# Designing an antibody against a bacterial DUF5678 domain-containing protein

How does an antibody grip a surface that mixes charges, greasy side chains and exposed backbone? This site on a bacterial DUF5678 domain-containing protein presents all three, spread over helices and loops. Burying a polar group costs it its water, so a binder must offer a partner in exchange.

Target sequence: MFLGTFAMSNQIEKIKEIKRKYEKDWLAIDNVVAVGVGRTSDGSIGLIVSVKENAGKIRKQIPSKINGIVIEVQETGEIKAL

Starting antibody Fv: VH: EVQLVESGGGLVQPGGSLRLSCAASGFTSSDNDFHWVRQAPGKGLEWVASIDPKDGDTYYADSVKGRFTISADTSKNTAYLQMNSLRAEDTAVYYCARQADDDDDVDDNTMAYWGQGTLVTVSS VL: DIQMTQSPSSLSASVGDRVTITCRASQSIIMYLAWYQQKPGKAPKLLIYSIDYLLSGVPSRFSGSRSGTDFTLTISSLQPEDFATYYCQQLYGESYSVTFGQGTKVEIK

In silico complex, binder last:
């Protein structure tokens, strides 16, 4: 029995709520290609906003934290939308 | 317990200069954005300038561009607003505001913390 | 180049009333809408960030919502301490254009 499993489940529910609310808005930003759940640079589980280029400018357009959940912009290079 | 304290306001003639300071204390991070927001007597809030201390990027409202310069000293956790070529319409209370700290739950693109303001009066 | 049109400019209300304040963006903004309360002689206070998240310690009678480019602050049952001026604020991306609405003064009827 993992007590940490309950805490991770609570964080994942927050992440899903934020993703559902804002994913379309973030995907509407030029160069944003994906939004997904993932491990951020600080080791926490959060939202990864994948961008083709101009990550520095896009980081200024997307909050880095919402309701305790880290939102991290990552440059993925050349990814084609399908 | 976070705190922002503005200073440097006062009475100045048109065409004059003032330098405002905003000293921050109690924050866990020194690289969060600083903002200056002003409020003319009986009027609403007007954004003036912002600085991102991480890369030194600065941003200005059109009404002050070329006349005002925002800067920061991260070692002192202090922001500054150099105001030159002052005009009567620059008369206002000038607030310093800052993003939430890294360990806050608040969106870091909002002005979570505010000082009490410093009055600048531009009058002949 | 985003304008925030806040309405009404003022309103009179009684304790217990439901109050609604609206900000309309001149073009799409993502989610960078915040609401602030300011009492006379005081600095503004952040109430709501990211459209509808209440800052810790803000009473649950405050709420935010979005419909397209219209953003709404609602006070479900007005209290005496809620008589103040309210501002919306947006930050638009690439140009880093910060804009406040012109404010809504909530007064005692």

Every structure and binding outcome here is computed rather than measured. H: and L: mark the antibody's heavy and light chains, each numbered sequentially; unprefixed residues belong to the target. Each variant is compared with the parent, the best design so far.

Initially, H:D52, H:D55 and H:D57 in CDR-H2 form salt bridges with K60. Acidic CDR-H3 lies along P63 to K65, while the light chain spans K21 to I29 and Q61 to N67.

## L:M31G

What does L:M31G do to binding?

Result: It greatly enhances predicted binding. The CDR-L1 methionine rests against Y22, whereas glycine hydrogen-bonds through its backbone to Y22 and D25. Neighboring L:I30 also reaches Y22. Removing the side chain probably lets the loop settle closer to the helix. This variant becomes the parent.

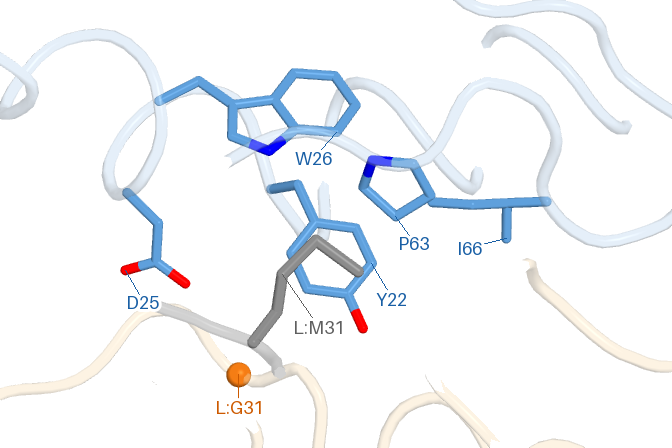
L:M31G near Y22, D25 and W26, with the old side chain gray, the new one orange and target residues blue. These views use one predicted model apiece and draw its polar contacts as dashes; the text follows the consensus of the predictions, so the two can differ.

## H:D107T and L:L91F

Should H:D107T with L:L91F be avoided?

Result: No, predicted binding improves. In CDR-H3, position 107 trades packing against I66 for glancing contact, and the new CDR-L3 phenylalanine only grazes K60. Elsewhere, H:D105 meets G68 and L:Y49 meets N67, suggesting an indirect benefit that neither mutation can claim alone. Both carry forward.

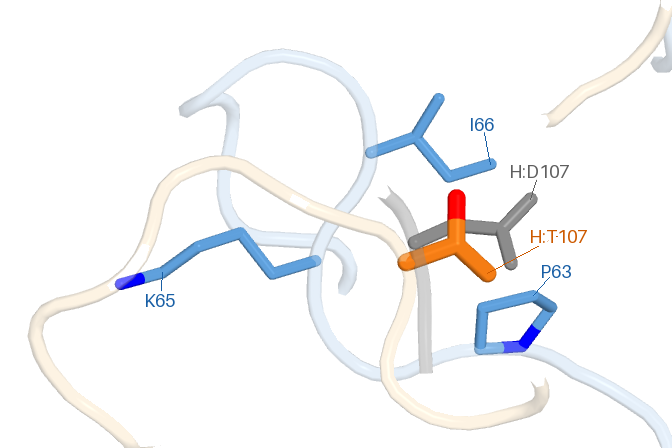
H:D107T near P63, K65 and I66.

## H:D103G and H:D108Y

H:D103G plus H:D108Y: gain, loss or wash?

Result: A predicted loss. Glycine adds a backbone hydrogen bond to K65. Tyrosine keeps the aspartate's contact with P63 but gives up its hydrogen bonds to S64, and H:D105 loses its backbone pairing with N67 and G68. CDR-H3 appears less well anchored.

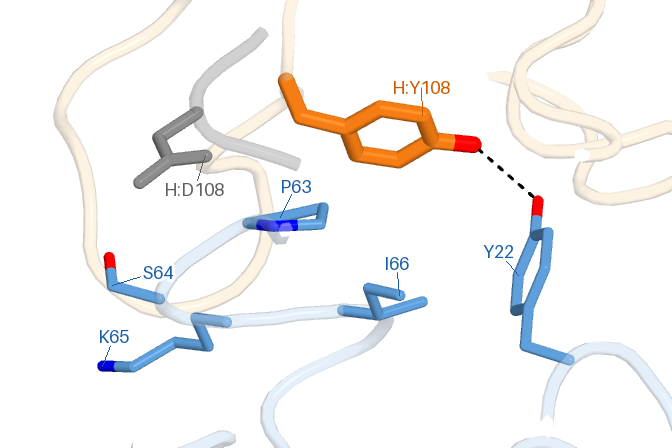
H:D108Y near P63, S64 and K65.

## H:D52E and L:G93N

Good or bad for binding: H:D52E with L:G93N?

Result: Bad, in the model. Glutamate preserves the K60 salt bridge, and asparagine in CDR-L3 presses against Q61, which glycine only brushes. However, L:Y49 leaves N67 and H:D108 loses its bond to the S64 backbone. Either larger side chain might shift the fit.

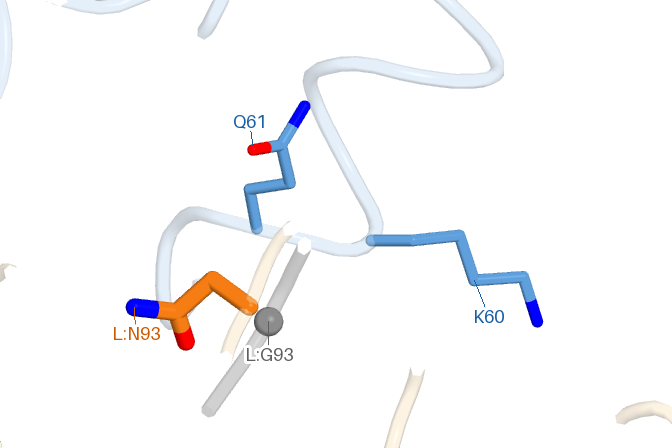
L:G93N near K60 and Q61.

## L:S95T

How does L:S95T affect binding?

Result: Predicted binding is essentially unchanged. Neither side chain makes lasting contact with the target, which may explain why the extra methyl matters little, although L:Y49 slips off N67. The parent stays.

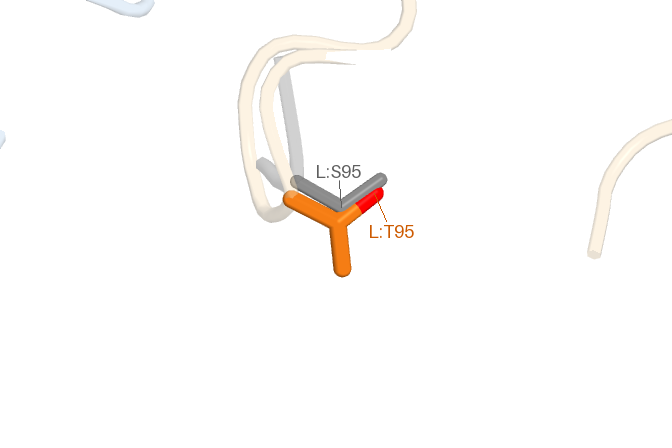
L:S95T, with no target residue close enough to draw.

## H:D108I and L:Y32F

Should H:D108I with L:Y32F be avoided?

Result: Yes, predicted binding drops sharply. Isoleucine cannot reproduce the aspartate's hydrogen bonds to S64. The CDR-L1 ring still contacts the target, but without its hydroxyl it loses bonds to W26 and the Q61 backbone. Both mutations remove polar partners, so either could be responsible.

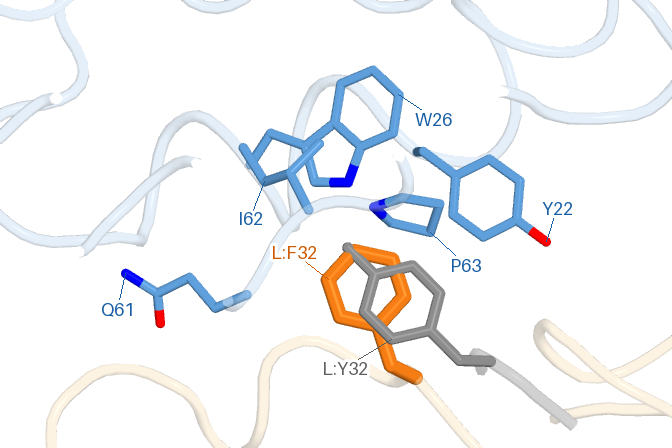
L:Y32F near Y22, W26, Q61 and P63.

## L:Y49H and L:G93S

L:Y49H plus L:G93S: gain, loss or wash?

Result: A large predicted loss. The framework tyrosine lies against N67, but the shorter histidine makes no stable contact. Serine, like glycine, merely skims Q61. H:D105 also releases G68, so the damage may spread along this target loop.

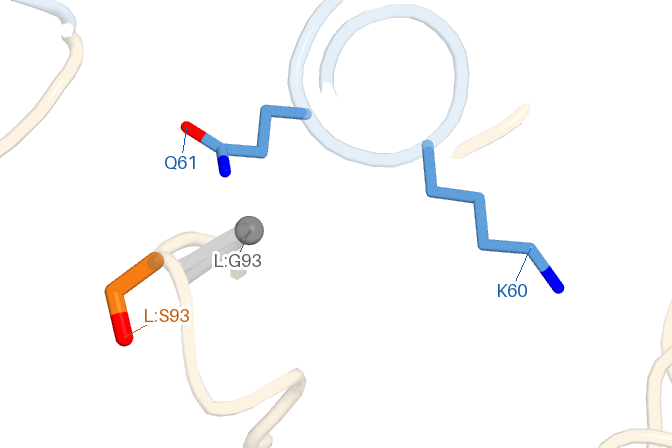
L:G93S near K60 and Q61.

## H:N32S, H:Q99N, H:T107D and H:N109I

Good or bad: H:N32S, H:Q99N, H:T107D and H:N109I together?

Result: Good for predicted binding. Positions 32 and 99 remain off the target. The restored aspartate lies against I66, and isoleucine covers P63, a nonpolar ring that asparagine only grazes. New hydrogen bonds link the H:D101 backbone to K65, the H:V106 backbone to that of N67, and L:Y49 to N67. CDR-H3 seems better seated, though the credit cannot be divided. All four carry forward.

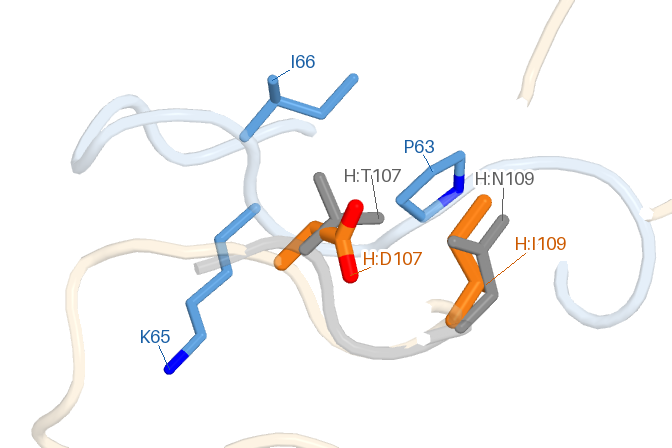
H:T107D and H:N109I near P63, K65 and I66.

## L:Y49V

What does L:Y49V do to binding?

Result: It impairs predicted binding. Valine lacks the reach and hydroxyl to bond with N67, and H:D105 loses its backbone bond there too. Together with the histidine variant, this suggests that tyrosine helps hold the target loop against CDR-H3.

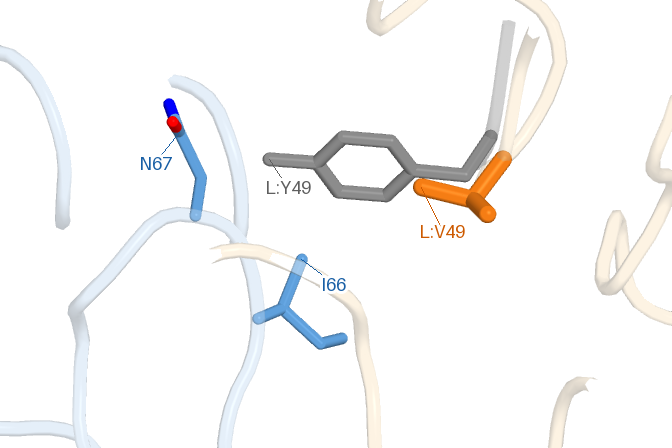
L:Y49V near I66 and N67.

## L:Y32F

Should L:Y32F alone be avoided?

Result: Yes, predicted binding falls steeply. Phenylalanine still packs among Y22, W26, P63 and I66, but the hydrogen bonds to W26 and the Q61 backbone vanish. Only the hydroxyl is removed, so its bridge between these two parts of the target is the likely missing piece.

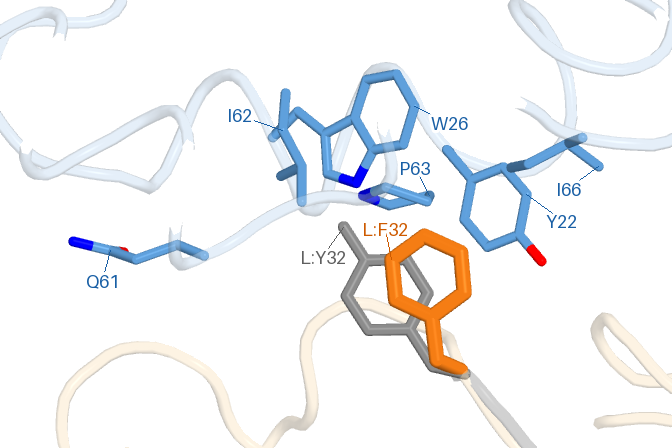
L:Y32F near Y22, W26, Q61, P63 and I66.

## H:D107E, H:D108Y, H:I109V and L:D52Q

H:D107E, H:D108Y, H:I109V and L:D52Q: gain, loss or wash?

Result: A large predicted loss. Glutamate leaves I66, tyrosine abandons S64 for K60, and valine no longer reaches P63. In CDR-L2, glutamine replaces the K21 salt bridge with hydrogen bonds to E17 and K21. CDR-H3 also sheds backbone bonds to K65 and N67, suggesting a displaced loop.

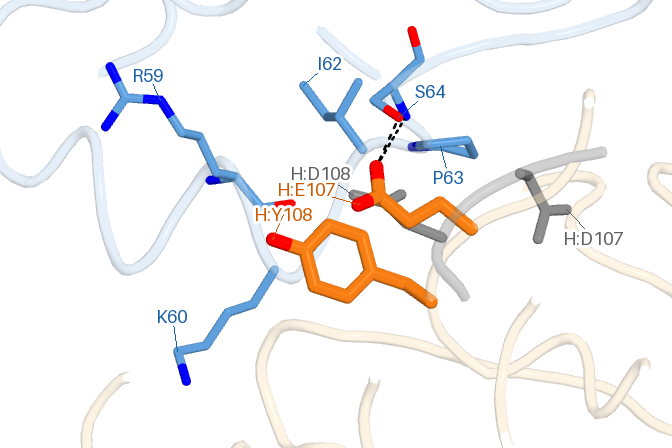
H:D108Y and H:D107E near K60, P63 and S64, with the old binder laid onto the new pose.

## L:F91H

Good or bad for binding: L:F91H?

Result: Neither, by prediction. Phenylalanine only brushes K60 and histidine makes no persistent contact, so there seems little to lose. The parent keeps phenylalanine.

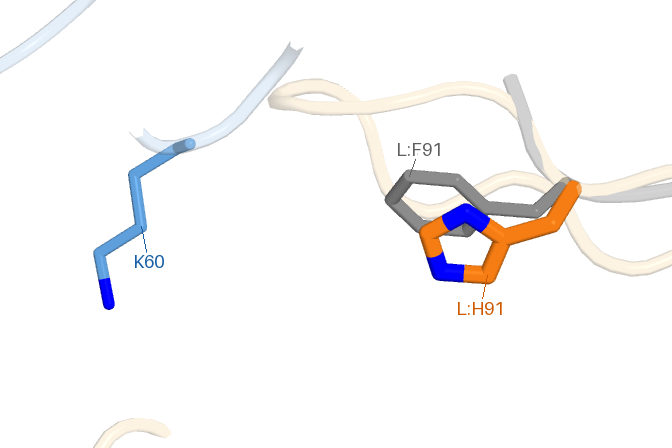
L:F91H near K60.

## H:D55Q, L:G31S, L:D52G and L:Y53L

How do H:D55Q, L:G31S, L:D52G and L:Y53L affect binding?

Result: They severely impair predicted binding. Removing the aspartates breaks salt bridges to K60 and K21, and serine loses glycine's backbone bond to Y22. Leucine retains contact with N67 but lacks the tyrosine's bond to E17 and its packing against I18 and I66. No single culprit can be identified.

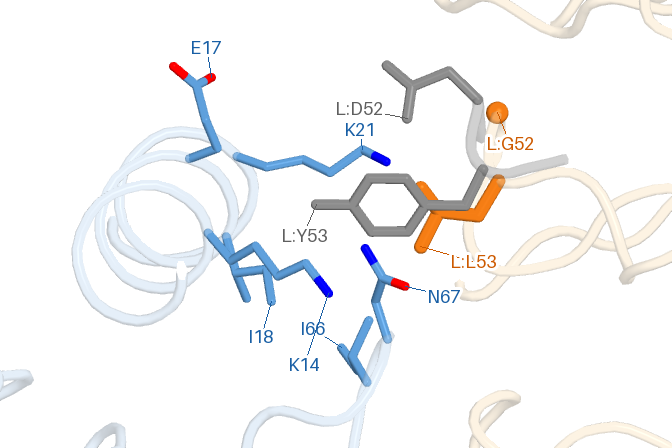
L:Y53L and L:D52G near E17, I18, K21, I66 and N67.

## H:D52L

Should H:D52L be avoided?

Result: Not necessarily; it is predicted to be neutral. Leucine gives up the K60 salt bridge and makes no replacement contact. H:D55 and H:D57 probably satisfy that lysine well enough. The parent is retained.

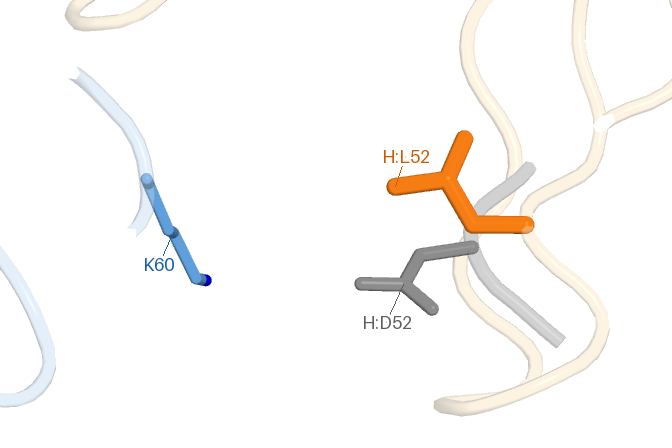
H:D52L near K60.

## H:F34Y, H:D108I, H:I109G and L:Y32F

H:F34Y, H:D108I, H:I109G and L:Y32F: gain, loss or wash?

Result: A large predicted loss. Position 34 stays off the target, glycine leaves P63, and isoleucine forfeits the S64 hydrogen bonds, although H:D107 takes them over. The bonds to W26 and Q61 disappear again. Judging from its solo test, L:Y32F could suffice to explain the drop.

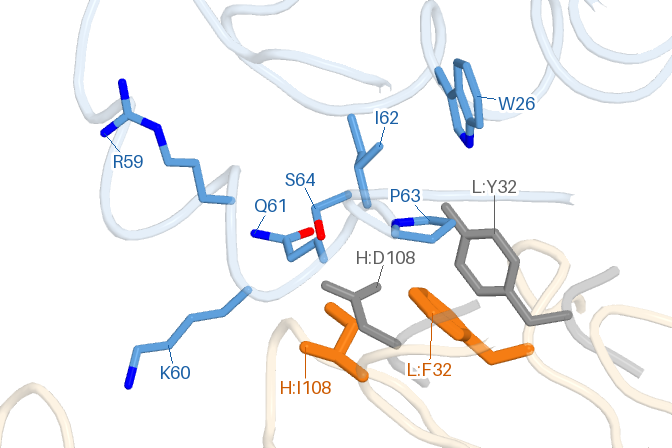
L:Y32F and H:D108I near W26, Q61, P63 and S64.

## H:D108A and L:I30G

Good or bad for binding: H:D108A with L:I30G?

Result: Very bad, in the model. Alanine cannot replace the carboxylate's bonds to S64. Glycine vacates the patch formed by Y22, D25, W26 and I29, which the CDR-L1 isoleucine covers. Either loss could contribute.

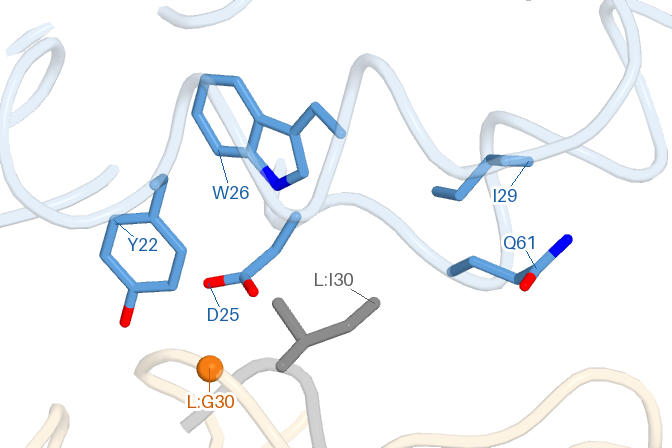
L:I30G near Y22, D25, W26 and I29.

## H:D103E, H:D105S, H:I109S and L:S50T

What do H:D103E, H:D105S, H:I109S and L:S50T do to binding?

Result: They weaken predicted binding. Glutamate loses a faint K65 contact, while the serines preserve backbone pairing with N67 and G68 at 105 and contact with P63 at 109. In CDR-L2, threonine swaps side-chain hydrogen bonds to K21 and Y22 for packing against Y22 and I66. H:D101, H:D104 and H:V106 also lose backbone bonds, so the cost may be distributed.

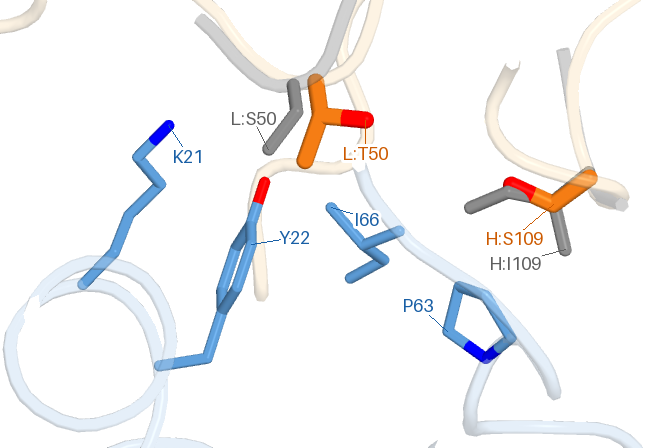
L:S50T and H:I109S near K21, Y22, P63 and I66.

## What this target wants

The best design carries L:M31G, L:L91F, H:N32S, H:Q99N and H:N109I, with position H:107 back to aspartate. Its interface is confidently modelled, and it is predicted to bind far better than the start.

Final sequence: VH: EVQLVESGGGLVQPGGSLRLSCAASGFTSSDSDFHWVRQAPGKGLEWVASIDPKDGDTYYADSVKGRFTISADTSKNTAYLQMNSLRAEDTAVYYCARNADDDDDVDDITMAYWGQGTLVTVSS VL: DIQMTQSPSSLSASVGDRVTITCRASQSIIGYLAWYQQKPGKAPKLLIYSIDYLLSGVPSRFSGSRSGTDFTLTISSLQPEDFATYYCQQFYGESYSVTFGQGTKVEIK

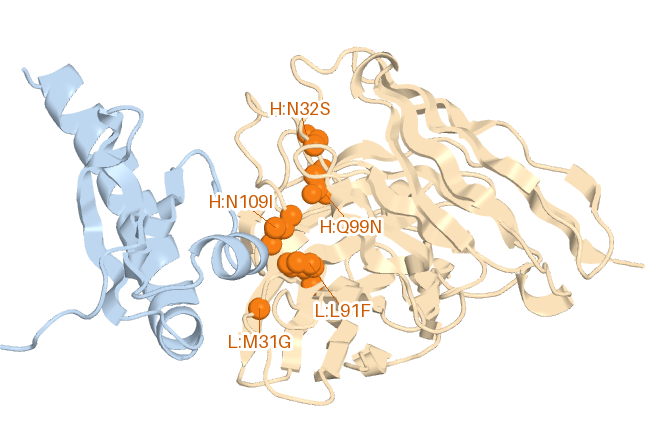
The final complex, with the target pale blue, the binder pale orange and side chains that differ from the start as orange spheres.

The predictions most clearly favor glycine at L:31, close against the helix, and tyrosines at L:32 and L:49, bonding to W26 and the Q61 backbone, and to N67, respectively.

Evidence from combined mutations also favors a hydrophobic L:I30 over the W26 patch, a small L:G93, a hydrogen-bonding L:S50, an acidic L:D52 beside K21, and an aromatic L:Y53 against I18 and I66. In CDR-H3, it favors H:D108 bonded to S64, H:I109 on P63, and backbone pairing along K65 to G68. K60 has acidic partners in the best design, though H:D52 appears dispensable.

Above all, the predictions argue against trading well-placed hydrogen-bonding groups for nonpolar ones, or disturbing the way CDR-H3 lies along the target loop.